Antibody Substitutions at the Surface of Small Archaeal Modifier Protein 2

The surface covered by the antibody Fv studied here runs from the target's amino terminus, across two strands, to the end of a helix, and is largely nonpolar with polar margins. The target is small archaeal modifier protein 2 from an unclassified Methanothrix, or possibly one domain of it. All structures and binding effects are computed rather than measured, and may be mistaken.

Target sequence: MAVVEATLVKGKEETRKSVCLPDGATYYDLLDALQVNSETVMVLRDGQPVPEDDRIGPGSIRILQVVSSG

Starting design: VH: EVQLVESGGGLVKPGGSLKLSCAASGFTFSDYWMSWVRQTPEKRLEWVAMIYGERDEKYYPDSVKGRFTISRDNAKNTLYLQMSSLRSEDTAMYYCARSGGDTPLGYWGQGTLVTVSS VL: DIQMTQSPASQSASLGESVTITCLASQTVLYMLAWYQQKPGKSPQLLIYAANRLADGVPSRFSGSGSGTKFSFKISSLQAEDFVSYYCQQLLIIPFTFGGGTKLEIK

Backbone model:
């Protein structure tokens, strides 16, 4: 078990979430737990885009909404 | 064989402070996540803090964040909850609980009562 | 925060009957749900974890099911010691919120 902290960024709003995931979880698993559509976001680790199928590594996680609704 | 024994509860006035202790035995204390959970007079359960043994990672709900601090002393096999700026809604039975693997609250102590009243 | 709506708040039943308790989550918690039993004057005890896994030493008359947002807890063939309180808890998103509880009373 590991606690993964992530910041959901939607426009100017930031929401911090702490998610309890199994060891070896991927960024897809994190997005699934947060009910975030992976096609609508970019996942950043310490400010750098990461492949969503990578195992979650150390560093700060920001999930940026990159598709705006009209 | 796992035993958790809370102490330090009592009567305190609003705005006051209190430090709870939980003595742990029967397991390797430093290997486990530890939590504090409280039960109100209305019998509602609320998770109020969690800490990881070796890494000092601490987590709280917004209702206590900034007022409560969870800590541990692995040499003494003791978990602590420092409570400050206490309010009447903090009145509850406080339990410590051991988390581990996929069973985060598998073992509980018997609780210590905190009453916040004028 | 994830709200856990547990129902019913109280339930009457007779020895040997079966009962089902439900918890609804305000958003998915995947399978990360636990059920606890609490006897009067005692701390809660874990019965079910990961939605459907029995904790060690728990009788097989207890069972859990569900995933996502809707979860059920069932007691088959009620024994006298089962007429106590039960709580669910989600364990996916911090803070780890509990349902409001169900008190099971003997008719």
């Amino acid at each position: 078990m590991a606690v993964v902290e992530a910041t959901l960024v939607k426009g100017k709003e930031e929401t911090r979430k702490s998610v309890c995931l199994p060891d070896g979880a991927t960024y897809y698993d994190l997005l699934d737990a947060l009910q975030v559509n992976s096609e609508t976001v970019m996942v950043l680790r310490d400010g750098q885009p990461v492949p969503e199928d990578d195992r979650i590594g150390p560093g700060s996680i920001r999930i940026l909404q990159v598709v705006s609704s009209g | 064989e796992v035993q958790l024994v809370e102490s330090g509860g009592g009567l305190v006035k609003p705005g006051g402070s209190l430090k709870l202790s939980c003595a742990a035995s029967g397991f390797t204390f430093s290997d486990y996540w530890m939590s504090w959970v409280r039960q109100t007079p209305e019998k509602r359960l609320e998770w109020v803090a969690m800490i990881y043994g070796e890494r000092d990672e601490k987590y709280y709900p917004d209702s206590v964040k900034g007022r409560f601090t969870i800590s541990r002393d692995n040499a003494k096999n003791t978990l602590y909850l420092q409570m400050s700026s206490l309010r009447s809604e903090d009145t509850a039975m406080y339990y410590c609980a051991r988390s581990g693997g996929d069973t985060p609250l598998g073992y509980w102590g018997q609780g210590t009562l905190v009453t916040v009243s004028s | 925060d994830i709200q856990m709506t547990q129902s019913p708040a109280s339930q009457s039943a007779s020895l040997g009957e079966s009962v089902t308790i439900t918890c609804l989550a305000s958003q998915t918690v995947l399978y990360m749900l636990a059920w606890y039993q609490q006897k009067p004057g005692k701390s809660p005890q874990l019965l079910i974890y990961a939605a459907n896994r029995l904790a060690d030493g728990v009788p097989s008359r207890f069972s859990g099911s569900g995933s996502g947002t809707k979860f059920s807890f069932k007691i088959s063939s009620l024994q006298a010691e089962d007429f106590v309180s039960y709580y669910c808890q989600q364990l996916l998103i911090i803070p780890f919120t509990f349902g409001g509880g169900t008190k099971l009373e003997i008719k």

Numbering is sequential along each chain. Binder residues are marked VH or VL, and unmarked residues belong to the target. Initially, VH Trp33 lies against Met1 and Val3, and VH Tyr59 against Val3 and Glu5. In CDR-L3, VL Leu92 and VL Ile94 form backbone hydrogen bonds with Cys20 and Ser18, respectively, while VL Phe96 rests on Cys20. CDR-L1 reaches Ala33 and Gln35.

The first candidate carries VL L91G, and the predicted outcome is an improvement in binding. Leucine and glycine both only graze Cys20, so the contacts do not explain the gain. Removing the side chain may let CDR-L3 settle more comfortably. The substitution is kept.

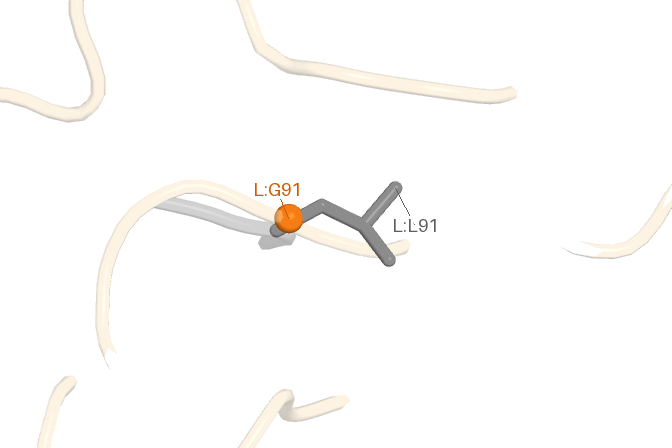
VL L91G, with no target residue near enough to draw; close-ups show the old side chain in gray, the new in orange and target residues in blue. The close-ups each come from a single predicted structure, whose polar contacts are dashed; some don't hold up in repeat predictions, and the text doesn't count them.

If we introduce VH G100D/VL L30F, we see much looser predicted binding. VH Gly100 sits at the fringe of Met1 and VL Leu30 packs against Ala33, but the variant cannot be placed reliably on the target. A charge near methionine or a bulky ring near the helix could be responsible. Both are discarded.

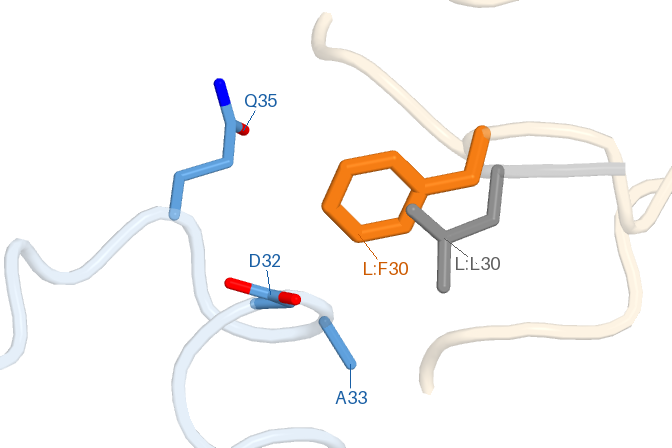
VL L30F beside target Asp32, Ala33 and Gln35.

The candidate VL L30H/L92F gives a large predicted loss of affinity. Both leucines touch Ala33, and VL Leu92 also covers Val19. With rings in their places, no dependable complex emerges. This patch may suit aliphatic side chains better, although the two effects cannot be separated. Neither is retained.

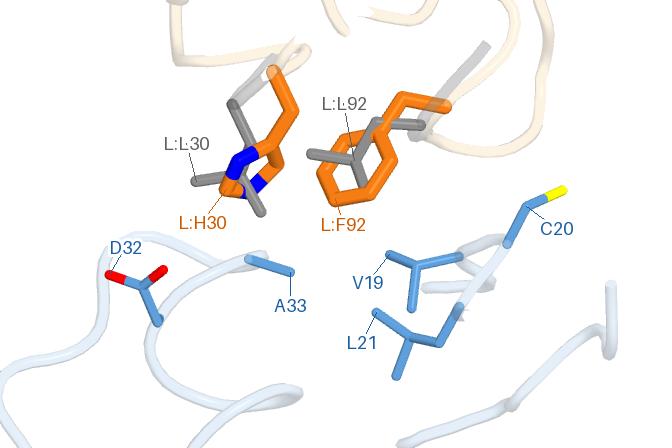
VL L30H/L92F with target Val19, Cys20, Leu21, Asp32 and Ala33.

After VL I94L, predicted binding improves. Leucine keeps isoleucine's contacts with Val3, Ser18 and Cys20, including the backbone bond to Ser18. Elsewhere, VH Met50 gains Met1 and VL Ile93 loses Val19. Since the isomers differ in branching, the benefit plausibly comes from shape. This becomes the best design so far.

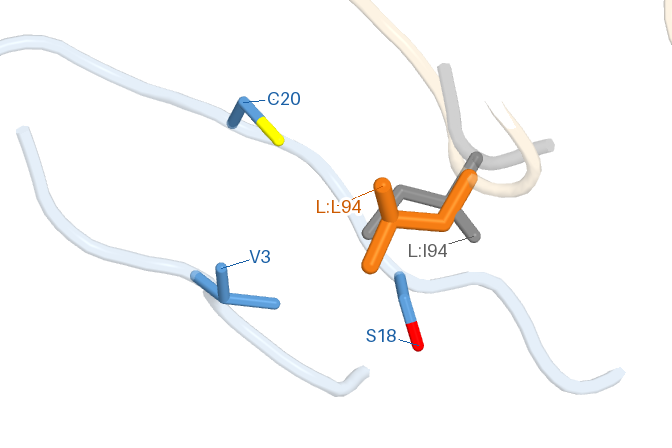
VL I94L with target Val3, Ser18 and Cys20.

The binder next receives VL L92M/F96Y, and the expected outcome is a steep decline. The original residues flank Cys20, with VL Leu92 also reaching Val19 and Ala33, whereas the variant has no well-defined binding mode. Methionine's flexibility or tyrosine's added hydroxyl might disturb this nonpolar fit. The pair is dropped.

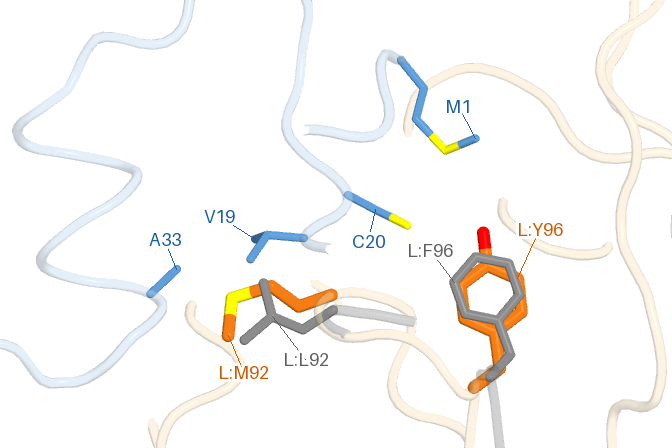
VL L92M/F96Y with target Met1, Val19, Cys20 and Ala33.

If we make VH W33K, modelled binding becomes far looser. Tryptophan packs against Met1 and Val3 and hydrogen-bonds to the Met1 backbone; with lysine, the placement of the binder is uncertain. A flexible, charged chain probably cannot replace a broad ring that supplies both packing and a fixed donor. Tryptophan stays.

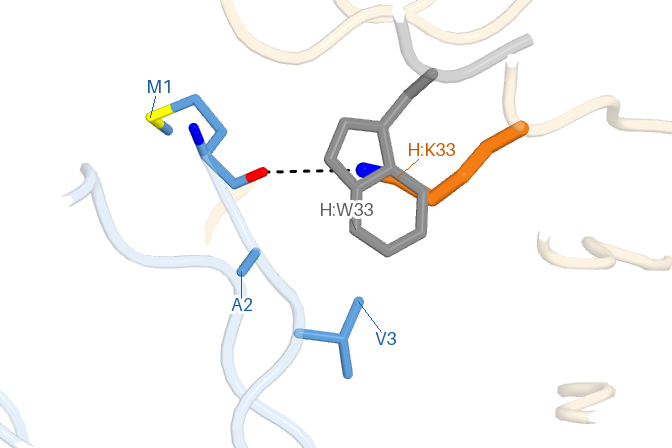
VH W33K with target Met1, Ala2 and Val3.

The candidate VH R55G/G106A yields a predicted affinity gain. Neither position contacts the target consistently, before or after, but VH Pro104 takes over from VH Met50 against Met1. The effect may be indirect, through loop conformation, and cannot be assigned to either substitution. Both are carried forward.

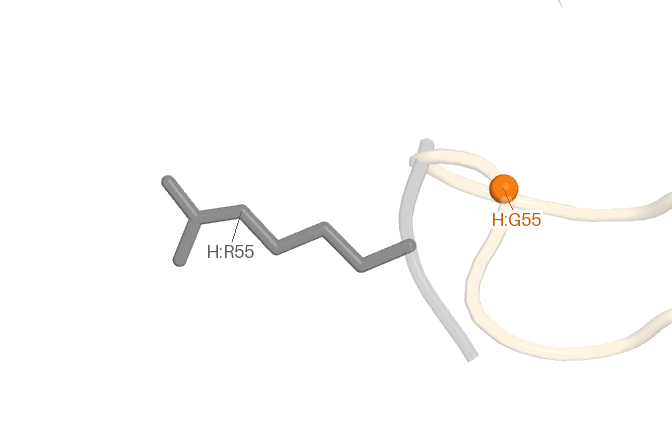
VH R55G, with no target residue close enough to be shown.

Predicted binding after VL F96G deteriorates sharply. Glycine abandons the ring's contact with Cys20, and VH Pro104 leaves Met1. VL Ile93 gains Val19 and VL Leu94 gains Val3, apparently too little to offset the space left by the ring. Phenylalanine is retained.

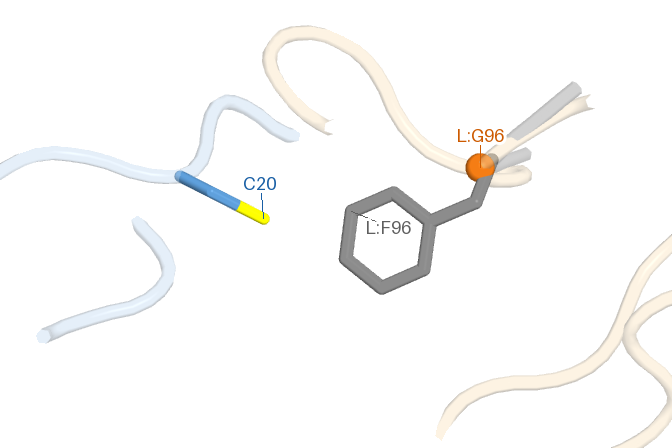
VL F96G beside target Cys20.

With the substitution VH P104F, the computed outcome is a decline. Proline packs against Met1, whereas phenylalanine finds no lasting contact. VH Thr103 moves onto Met1 and Cys20 and VL Leu94 meets Val3, but VL Met32 loses Pro22. Proline's compact, rigid ring may hold CDR-H3 in a more suitable shape, and it stays.

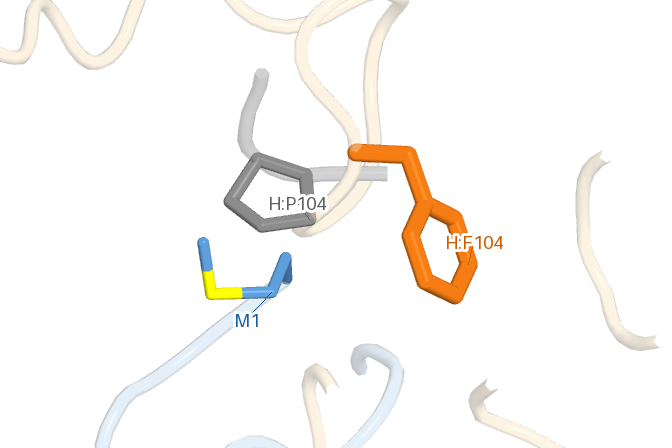
VH P104F beside target Met1.

If we introduce VL I93T, we expect much weaker binding. Isoleucine only brushes Ser18, Ala33 and Leu34, and threonine only brushes Ser18 and Val19. VL Leu94 gains Val3 while VH Pro104 loses Met1. These modest shifts hardly explain so large an effect, though nonpolar bulk here may support the loop. Threonine is rejected.

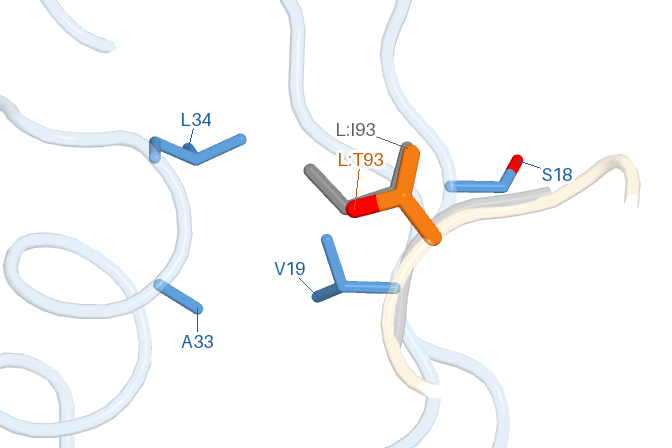
VL I93T with target Ser18, Val19, Ala33 and Leu34.

The candidate VH Y59R/VL T28Y brings a gain in predicted affinity. VH Arg59 preserves the packing on Val3 and adds a salt bridge to Glu5. VL Tyr28 keeps threonine's contact with Gln35 and extends to Ala33, which VL Leu30 relinquishes, while VL Ile93 gains Val19. Charge pairing and wider coverage of the helix end could both contribute. The pair joins the best design so far.

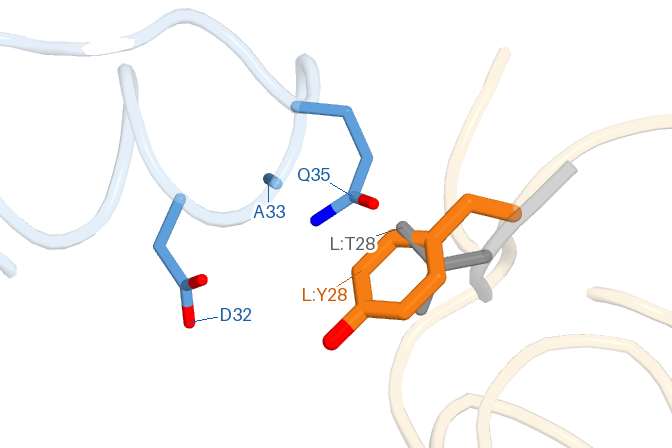
VL T28Y with target Asp32, Ala33 and Gln35.

Following VL L94F, modelled binding deteriorates greatly. Leucine lies against Ser18 and Cys20 and bonds to the Ser18 backbone, but phenylalanine yields no trustworthy complex. Given the earlier preference for leucine over isoleucine, this site seems sensitive to shape, and a ring may force the backbones apart. Leucine remains.

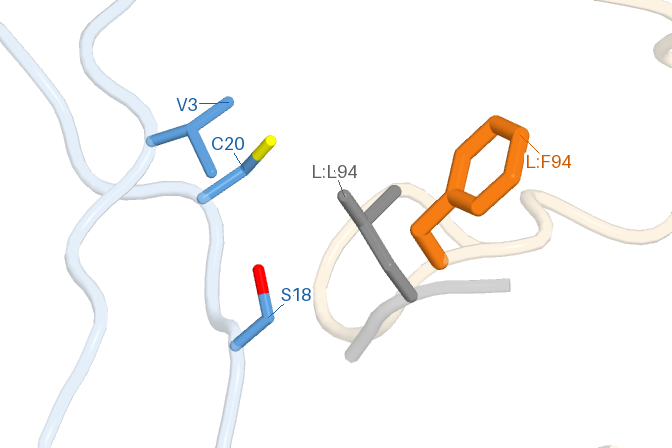
VL L94F with target Val3, Ser18 and Cys20.

Another candidate carries VH R59Y/VL L92V, and the predicted outcome is a pronounced decline. VH Tyr59 touches Val3 and Glu5 but cannot form the salt bridge. The shorter VL Val92 keeps the backbone bond to Cys20 yet loses Val19 and Ala33, while VL Leu30 settles on Asp32 and Ala33. Either loss could account for the result, and neither substitution is adopted.

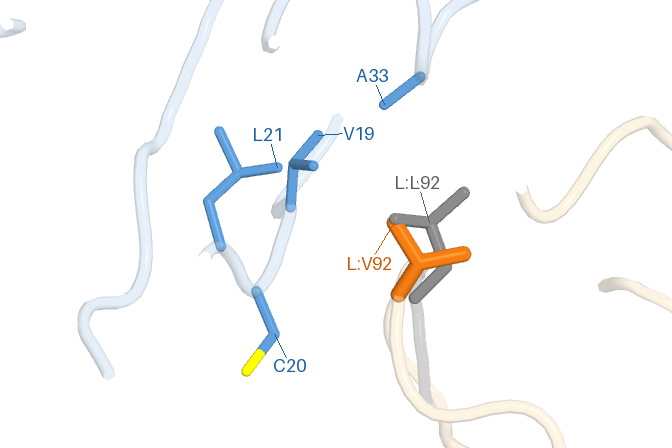
VL L92V with target Val19, Cys20, Leu21 and Ala33.

If we combine VH P104F/VL Y28Q, predicted binding is far looser. VH Phe104 again leaves Met1, VH Thr103 moves onto Met1 and Cys20, and VL Met32 loses Pro22. VL Gln28 retains Gln35 but cedes Ala33 to VL Leu30, and VL Ile93 loses Val19. The drop exceeds that of VH P104F alone, suggesting that VL Tyr28 contributes, although the backgrounds differ. Both are set aside.

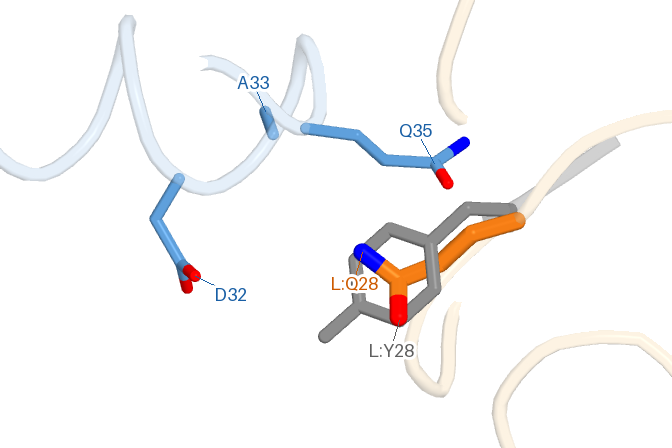
VL Y28Q with target Asp32, Ala33 and Gln35.

The candidate VH E57Y shows a predicted loss of affinity. Neither glutamate nor tyrosine engages the target persistently, but VH Arg59 loses Val3 and VL Leu94 loses Cys20. The ring may therefore unsettle its surroundings without adding a contact of its own. Glutamate is kept.

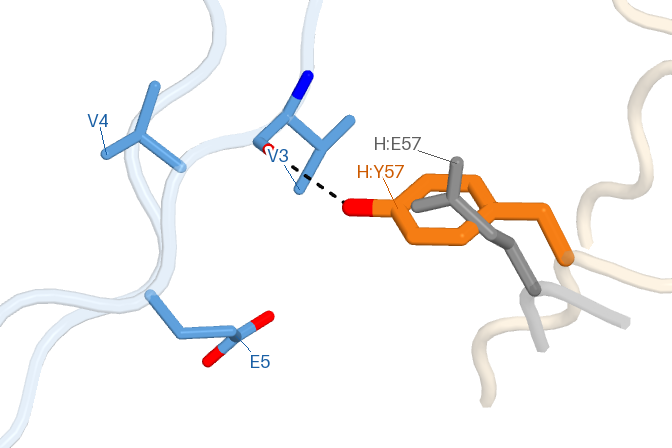
VH E57Y near target Val3, Val4 and Glu5.

The best design overall combines VH R55G/Y59R/G106A with VL T28Y/L91G/I94L. It is predicted to bind far better than the starting design, with a confidently modelled interface.

Final design: VH: EVQLVESGGGLVKPGGSLKLSCAASGFTFSDYWMSWVRQTPEKRLEWVAMIYGEGDEKRYPDSVKGRFTISRDNAKNTLYLQMSSLRSEDTAMYYCARSGGDTPLAYWGQGTLVTVSS VL: DIQMTQSPASQSASLGESVTITCLASQYVLYMLAWYQQKPGKSPQLLIYAANRLADGVPSRFSGSGSGTKFSFKISSLQAEDFVSYYCQQGLILPFTFGGGTKLEIK

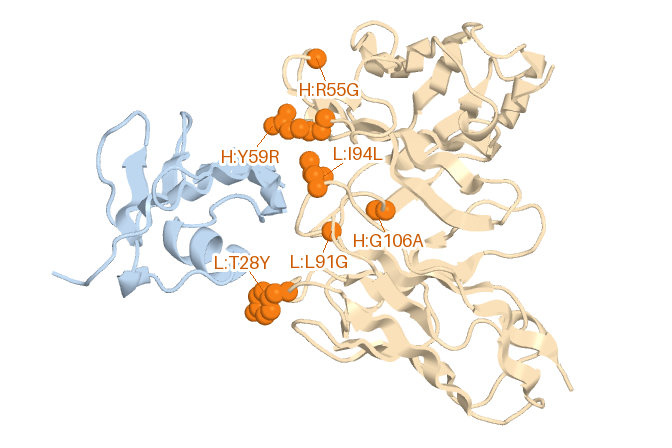
The whole final complex, with the target in pale blue, the binder in pale orange and side chains that differ from the start as orange spheres.

For this target, the predictions favor a closely fitted, nonpolar CDR-L3 whose backbone bonds to Ser18 and Cys20. This means leucine at VL 94, isoleucine at VL 93, phenylalanine at VL 96, glycine at VL 91 and, on evidence from paired substitutions only, leucine at VL 92. Around Met1, they favor tryptophan at VH 33 and proline at VH 104. At the margins, arginine at VH 59 facing Glu5 and tyrosine at VL 28 over Ala33 and Gln35 are favored as a pair. They argue against aromatic replacements at VL 94, VH 104 and VH 57, and possibly VL 30 and VL 92, against removing the rings at VH 33 and VL 96, and against a smaller, polar side chain at VL 93.